The target is large subunit ribosomal protein L33 from Pentapetalae. Its site combines a stretch of strands with neighboring loops and presents both hydrophobic and basic side chains. All structures and binding outcomes described here are computed, and none comes from an experiment.

Target sequence: MINVLKMGEKKKAGAMLVRLVSAAGTGFFYVVKKTKRLHSNNIKLEFRKYDPRVNRHVLFTEAKMK

Starting antibody Fv: VH: QVQLVQSGAEVKKPGASVKVSCKASGYTFTDYILNWVRQATGQGLEWMGWINPENGNTGYAQKFQGRVTMTRNTSISTAYMELSSLRSEDTAVYYCARELKSPSPYALIYWGQGTTVTVSS VL: QSVLTQPPSVSAAPGQKVTISCSGSSSIFEVFEVSWYQQLPGTAPKLLIYDDSDRPSGIPDRFSGSKSGTSATLGITGLQTGDEADYYCGTPDTDNGNSIVFGGGTKLTVL

Folding the sequences together gives this model.
């Protein structure tokens, strides 16, 4: 599910940053905003995005936090 | 034993180009990403970019975009970094370094011995 | 542009313990692992710690790493004169389509 930001003046209440990692195992990543509501509901983000280390669109999934 | 052996020291004039080589041994060259990092005398480490030897794909630091080219020749397990339009501030030791891969793909576990590039009039 | 801040120098006597700090933003340290590198005089850097606290093979356990909040720490116990070196922290960063950012380095003197 995509994070929905407020219109107009951007306020940072209720968001966190997460890393999406490439399913191709390249180590390539994206950092995206995730609402704390999605986090508390245990919804993991995933998207198909470009991985320049293999020059293909692949699945990127939210990394576990340690 | 993993080794990264770099080409010898270079002295260049401003405006010239330099191409540094990094020959890998002791592992499968195409399985790991190589990075280039430089260090000016008495200064810290500065990341320049990465190359994937399997396919030749690269990613460069914006500071070097347009002046740096990273390539490789898989038949001799050798990576190259070429920096053009050299300036005196490009005087540094240039390192190639191999990524660890899993679980820390951006940790640099093996380093070449370094190549000193001096840019002077 | 992410910045990792280290003290310029630290010192301690042989046999003692020292810690070296690496400060960054909470957003960096919540998302990215920290690595530590040792650079002995006149040599290439050497990976001491990856993934915040793990040691590559051949690195003795007197080198340790930890990370919390906005800070990462390299600990060195049983100091030896051969530990005299520059120490760098490093993390991945989002700049330039994934990059590595290094701290400014800390010179360790063993007195």
């Amino acid at each position: 599910m995509i994070n929905v930001l407020k219109m107009g003046e951007k306020k940072k209440a209720g968001a966190m940053l997460v890393r999406l990692v490439s399913a191709a195992g390249t180590g390539f990543f994206y950092v995206v905003k995730k609402t704390k509501r999605l986090h508390s509901n245990n919804i993991k983000l995933e998207f198909r995005k470009y991985d320049p280390r293999v020059n293909r669109h692949v699945l990127f999934t939210e990394a576990k936090m340690k | 034993q993993v080794q990264l052996v770099q080409s010898g020291a270079e002295v260049k004039k401003p405006g010239a180009s330099v191409k540094v080589s990094c020959k890998a041994s002791g592992y499968t060259f195409t399985d790991y990403i190589l990075n280039w990092v430089r260090q000016a005398t008495g200064q810290g480490l500065e990341w320049m970019g990465w190359i994937n030897p399997e396919n030749g794909n690269t990613g460069y630091a914006q500071k070097f975009q347009g002046r740096v080219t990273m390539t490789r020749n898989t038949s001799i397990s050798t990576a190259y970094m070429e920096l053009s339009s050299l300036r005196s501030e490009d005087t540094a030791v240039y390192y190639c370094a191999r990524e660890l891969k899993s679980p820390s793909p951006y940790a640099l576990i093996y380093w070449g011995q370094g190549t000193t590039v001096t840019v002077s009039s | 542009q992410s910045v990792l801040t280290q003290p310029p120098s630290v010192s301690a006597a042989p046999g003692q313990k020292v810690t070296i700090s690496c400060s960054g933003s909470s957003s960096i340290f919540e998302v990215f692992e920290v690595s530590w590198y040792q650079q002995l005089p006149g040599t290439a850097p050497k990976l001491l710690i990856y993934d915040d606290s793990d040691r590559p093979s051949g690195i003795p356990d007197r080198f340790s790493g930890s990370k919390s909040g906005t800070s990462a720490t390299l600990g060195i116990t049983g100091l030896q004169t051969g530990d005299e070196a520059d120490y760098y922290c490093g993390t991945p960063d989002t700049d330039n389509g994934n990059s590595i950012v290094f701290g400014g380095g800390t010179k360790l003197t063993v007195l």

Binder residues are labeled HC (heavy chain) or LC (light chain) and numbered sequentially along each chain. In the starting model, HC I33, W50, E99 and Y106 surround target R53, while HC N52, N55 and N57 hydrogen-bond to the backbone of its loop. LC F32, P92 and N98 gather around target F29, and LC V31 and E33 engage target R19.

Design 1 combines HC Y106W with LC E33D. The tyrosine hydrogen-bonds to the target G27 backbone and lies against G27, F29 and R53, and the glutamate pairs with target R19. The combination is predicted to be beneficial and becomes the running best. Tryptophan keeps the hydrogen bond and the F29 and R53 contacts, aspartate keeps the salt bridge, and HC N57 gains a hydrogen bond to the target R53 backbone. Either substitution may refine the fit, but their effects cannot be separated.

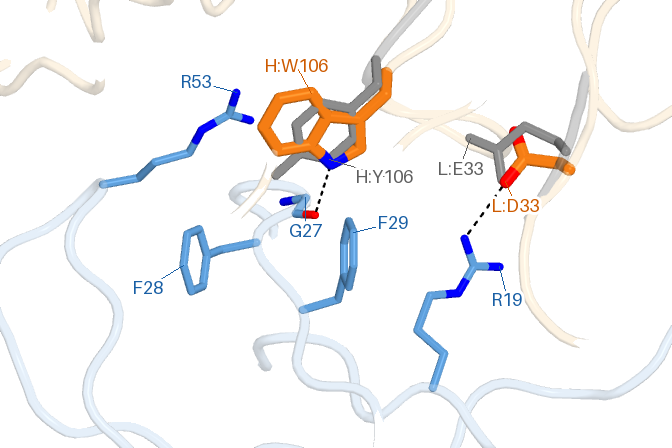
HC Y106W and LC E33D near target R19, G27, F29 and R53, with old side chains gray, new ones orange and target residues blue. Each close-up shows one of several predicted models, with close polar atoms joined by dashes; the description keeps to bonds found in a majority of the models.

Design 2 makes HC W106Q, replacing the ring that rests on target F29 and R53. The change is computed to be strongly unfavorable. No reliable pose emerges, suggesting that a flexible polar side chain cannot stand in for this aromatic surface.

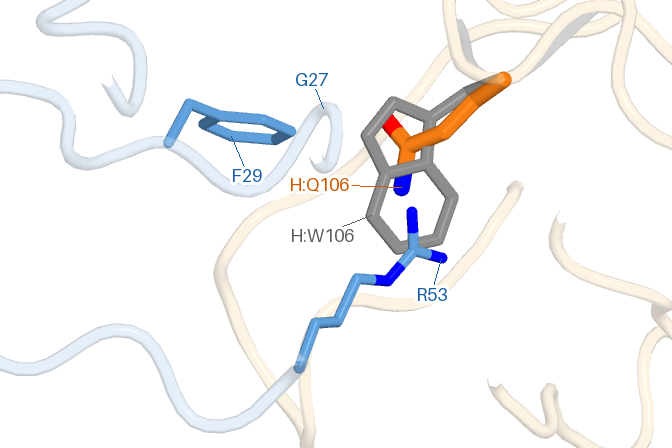
HC W106Q laid onto the earlier pose, with target G27, F29 and R53.

Design 3 introduces LC D51N and S53G in CDR-L2. The aspartate meets target K66 through a salt bridge, a backbone hydrogen bond and packing, whereas the serine has no stable target contact. The pair is predicted to be highly deleterious. Asparagine only grazes K66, glycine makes no lasting contact, and HC N57 loses its bond to target R53. The missing charge is a likely cause, although the glycine may contribute.

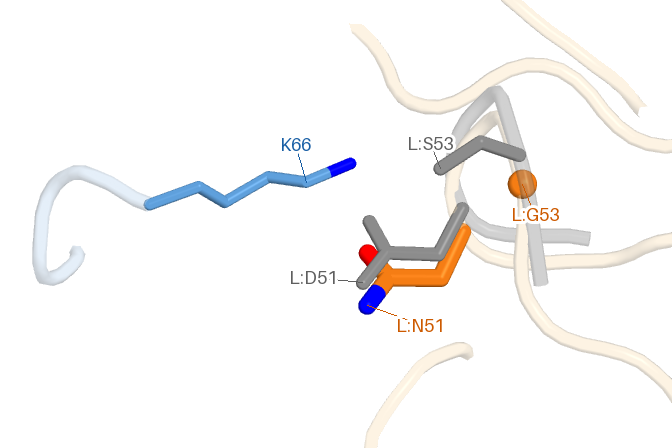
LC D51N and S53G with target K66.

Design 4 changes the same partner of target K66 alone, as LC D51R. The result is computed to be very unfavorable. The complex cannot be placed with confidence, plausibly because a positive side chain now faces the lysine.

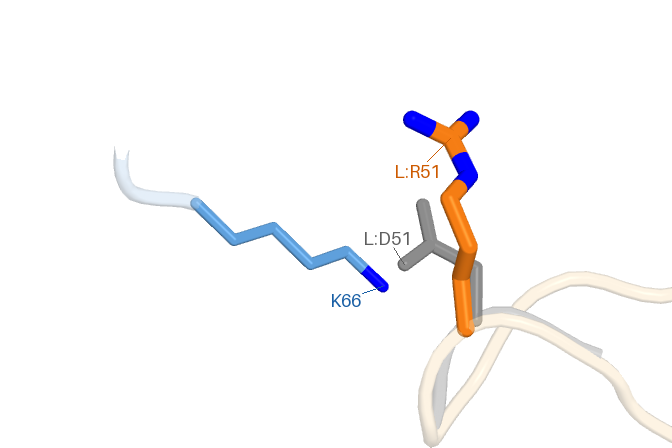
LC D51R laid onto the earlier pose, with target K66.

Design 5 makes LC P92V in CDR-L3, where proline touches target F29. The change is predicted to be beneficial and is carried forward. Valine retains that contact, while HC W50 gains packing against target P52 and HC W106 loses its contact with F29. A compact branched side chain may fit better beside the ring, though the contacts alone do not explain the gain.

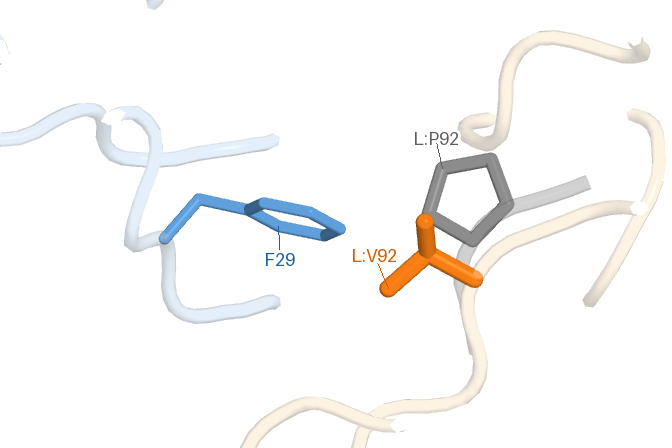
LC P92V beside target F29.

Design 6 lengthens this neighbor of target F29 with LC V92L. It is computed to be strongly unfavorable. Leucine still meets F29, but the pose shifts: HC P105 and W106 pick up target T26 and F29, respectively, and HC N57 loses its bond to target R53. The larger side chain may be pushing the partners out of register.

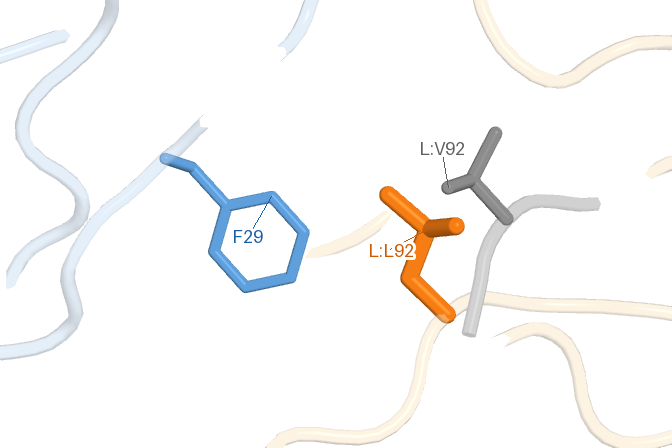
LC V92L beside target F29.

Design 7 makes HC E99L at the CDR-H3 glutamate that forms a salt bridge with target R53. The change is predicted to be severely deleterious. No dependable pose is found, probably because leucine offers nothing to balance the arginine's charge.

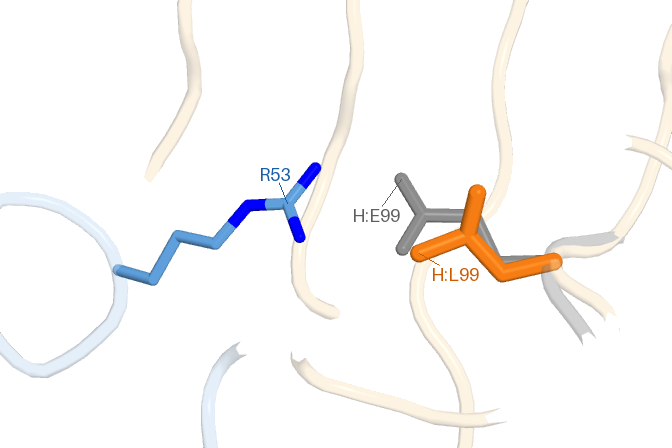
HC E99L laid onto the earlier pose, with target R53.

Design 8 places LC V92I at the contact with target F29. This is computed to be unfavorable. Isoleucine preserves the packing, and target K66 gains a salt bridge with LC D33 but also approaches the like-charged LC K67. Valine-like branching may explain why isoleucine costs less than leucine, while its extra carbon still seems too much.

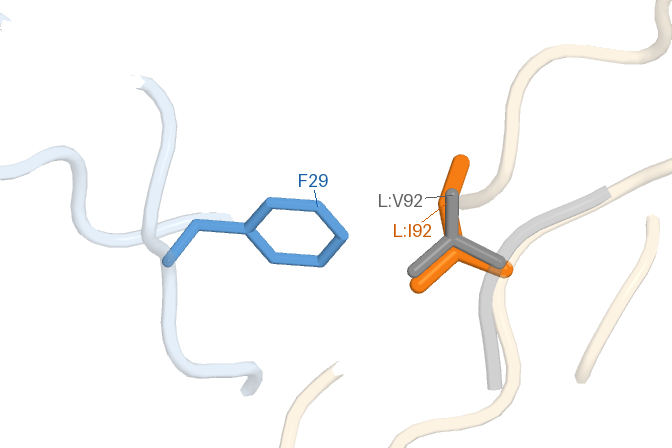
LC V92I and target F29, with the old binder laid onto the new pose.

Design 9 joins HC N55G with LC N98T. HC N55 hydrogen-bonds to the target R53 backbone, and LC N98 lies against target F28 and F29 while bonding to the F29 backbone. Together the changes are predicted to be deleterious. Both bonds disappear, and threonine keeps only the F28 contact. Either loss could account for the outcome.

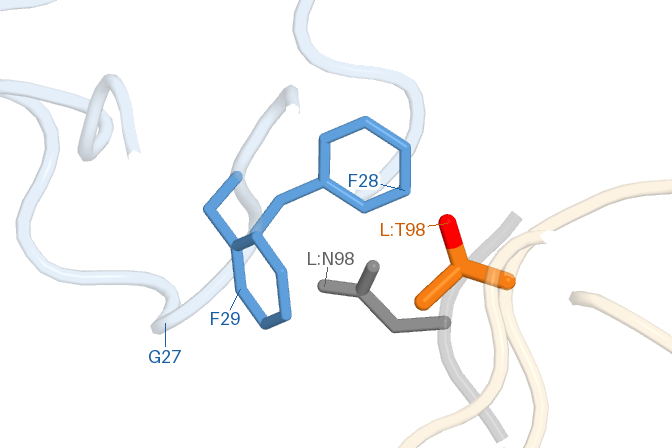
LC N98T with target G27, F28 and F29.

Design 10 combines LC V31R and V92E. LC V31 contacts target L17, V18 and V31 and makes a backbone hydrogen bond to R19, while LC V92 touches target F29. The pair is computed to be highly unfavorable. The binder adopts a different pose in which neither new residue holds a target contact. Charges probably suit these nonpolar patches poorly, but neither change is tested alone.

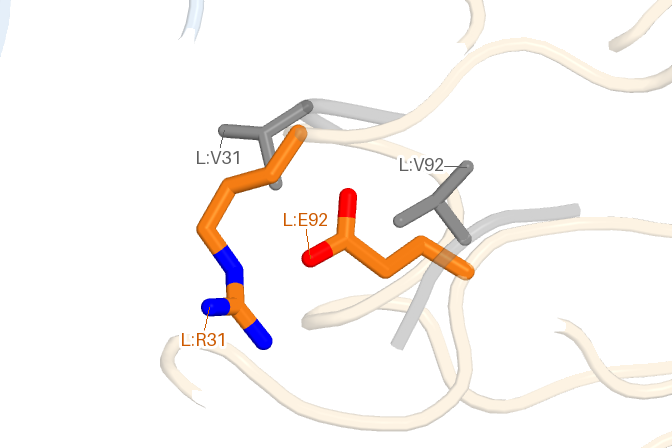
LC V31R and V92E, with the old binder laid onto the new pose.

Design 11 makes LC G97F at a CDR-L3 glycine that only brushes target F28. The change is predicted to be strongly deleterious. The new ring scarcely reaches target F28 and P52, and HC W50 loses its packing against P52. The loop may depend on glycine's small size or backbone freedom.

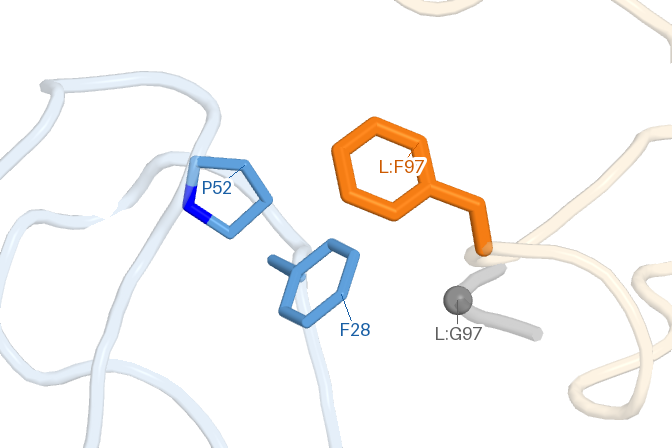
LC G97F with target F28 and P52.

Design 12 gives the salt-bridge partner of target R53 an aromatic side chain, HC E99Y. This is computed to be very unfavorable. The pose is uncertain, as with leucine, which points to a need for the negative charge.

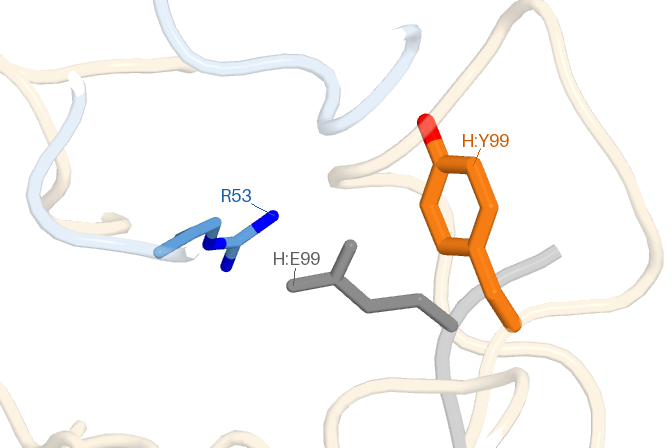
HC E99Y laid onto the earlier pose, with target R53.

Design 13 makes LC T94M in CDR-L3, where threonine rests against target F29. It is predicted to be highly deleterious. Methionine reaches both F29 and target V31, but the pose moves. LC V31 trades target L17 for F29, HC P105 meets target T26, and HC N57 loses its bond to target R53. The longer side chain appears to gain its packing at the expense of the surrounding fit.

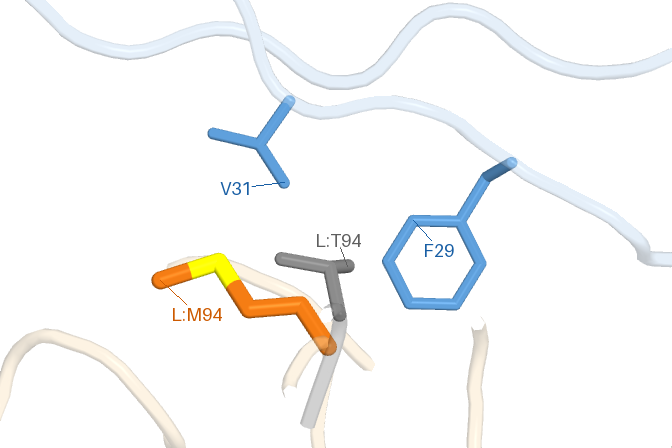
LC T94M with target F29 and V31.

Design 14 makes LC F32L in CDR-L1, another contact with target F29. The change is computed to be favorable and joins the running best. Leucine stays against F29, LC I28 gains target L17, and LC D33 adds a salt bridge to target K66. HC N57 exchanges its bond to target P52 for packing against R53. A smaller hydrophobic residue may let the loop settle closer to the target.

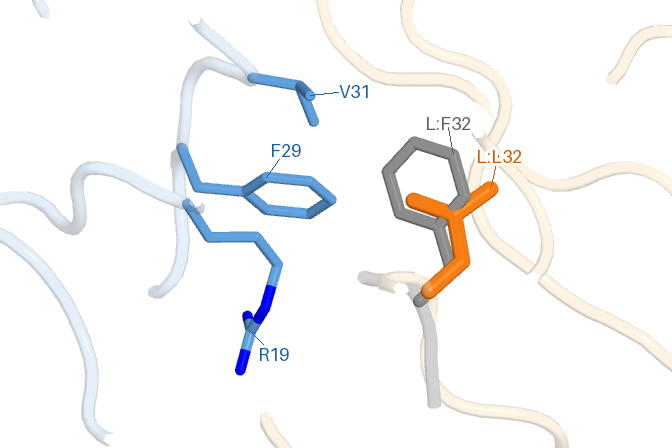
LC F32L with target R19, F29 and V31.

Design 15 makes HC N57Y in CDR-H2, where asparagine touches target R53 and bonds to its backbone. The change is predicted to be neutral and is not retained. Tyrosine lies against target V54 and N55 instead, and this packing may offset the lost bond.

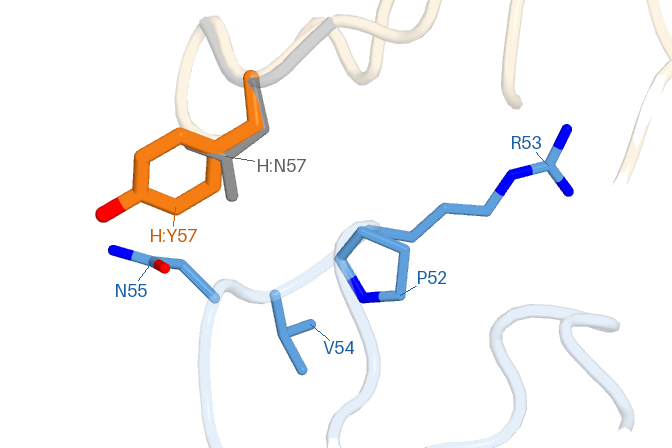
HC N57Y with target P52, R53, V54 and N55.

Design 16 replaces the same contact with target R53 through HC N57R. It is also predicted to be neutral, leaving the running best unchanged. Arginine rests against target N55, suggesting that this position has room for quite different side chains.

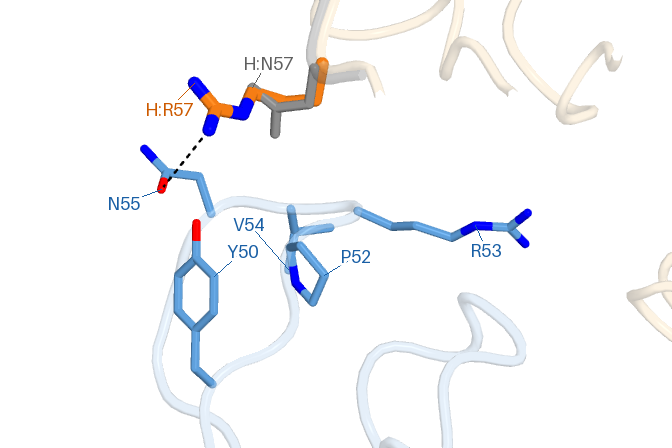
HC N57R with target Y50, P52, R53, V54 and N55.

Design 17 pairs HC N55G with LC N98F, at the asparagines that bond to the backbones of target R53 and F29. The combination is computed to be unfavorable. Phenylalanine keeps contact with target F28 and F29, but both bonds are lost, and contacts around HC N57 and P105 rearrange. Packing alone seems insufficient, although the glycine shared with design 9 could explain both results.

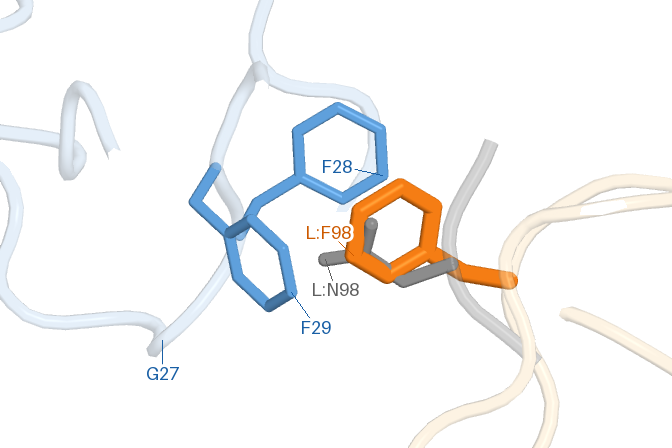
LC N98F with target G27, F28 and F29.

Design 18 applies HC E99Y to the running best that now carries LC L32, again replacing the acid paired with target R53. It is predicted to be strongly deleterious. Tyrosine makes only glancing contact with target T26 and R53, and HC N57 no longer packs against R53. Loss of the salt bridge remains the likeliest cause.

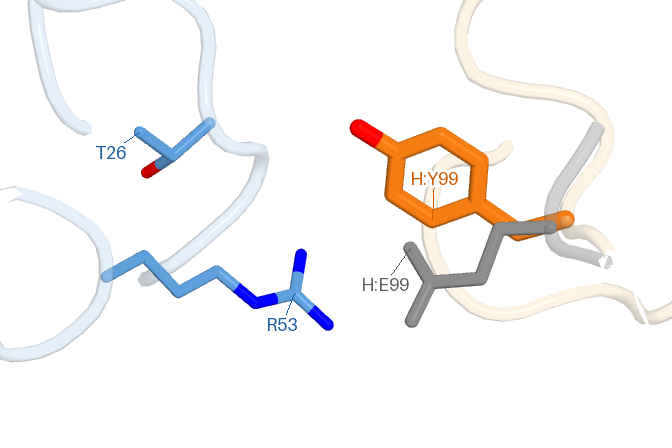
HC E99Y with target T26 and R53.

The best of the series is design 14, which carries HC Y106W and LC F32L, E33D and P92V. It is computed to be far more favorable than the start, and its interface is modelled with confidence.

Its sequence: VH: QVQLVQSGAEVKKPGASVKVSCKASGYTFTDYILNWVRQATGQGLEWMGWINPENGNTGYAQKFQGRVTMTRNTSISTAYMELSSLRSEDTAVYYCARELKSPSPWALIYWGQGTTVTVSS VL: QSVLTQPPSVSAAPGQKVTISCSGSSSIFEVLDVSWYQQLPGTAPKLLIYDDSDRPSGIPDRFSGSKSGTSATLGITGLQTGDEADYYCGTVDTDNGNSIVFGGGTKLTVL

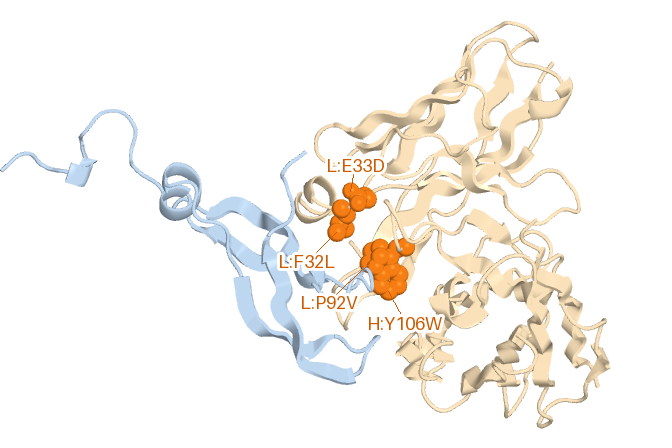
The whole final complex, with the target pale blue, the binder pale orange and side chains that differ from the start as orange spheres.

The predictions favor a binder that meets this target's basic residues with acids. Target R53 calls for HC E99, flanked by HC I33, W50 and an aromatic residue at HC 106. Target R19 pairs with LC D33, and target K66 with LC D33 and D52. LC D51 is also best kept, although its salt bridge is absent from the final model. The backbone-bonding asparagines HC N55 and LC N98 are favored as a pair, whereas HC 57 tolerates tyrosine or arginine.

Around target F29, the predictions favor modest side chains: leucine at LC 32, valine at LC 92 and threonine at LC 94, with glycine at LC 97 and valine at LC 31 nearby. They disfavor extra bulk in CDR-L3, charges at LC 31 and 92 together, loss of the ring at HC 106, and removal of the acids at HC 99 and LC 51.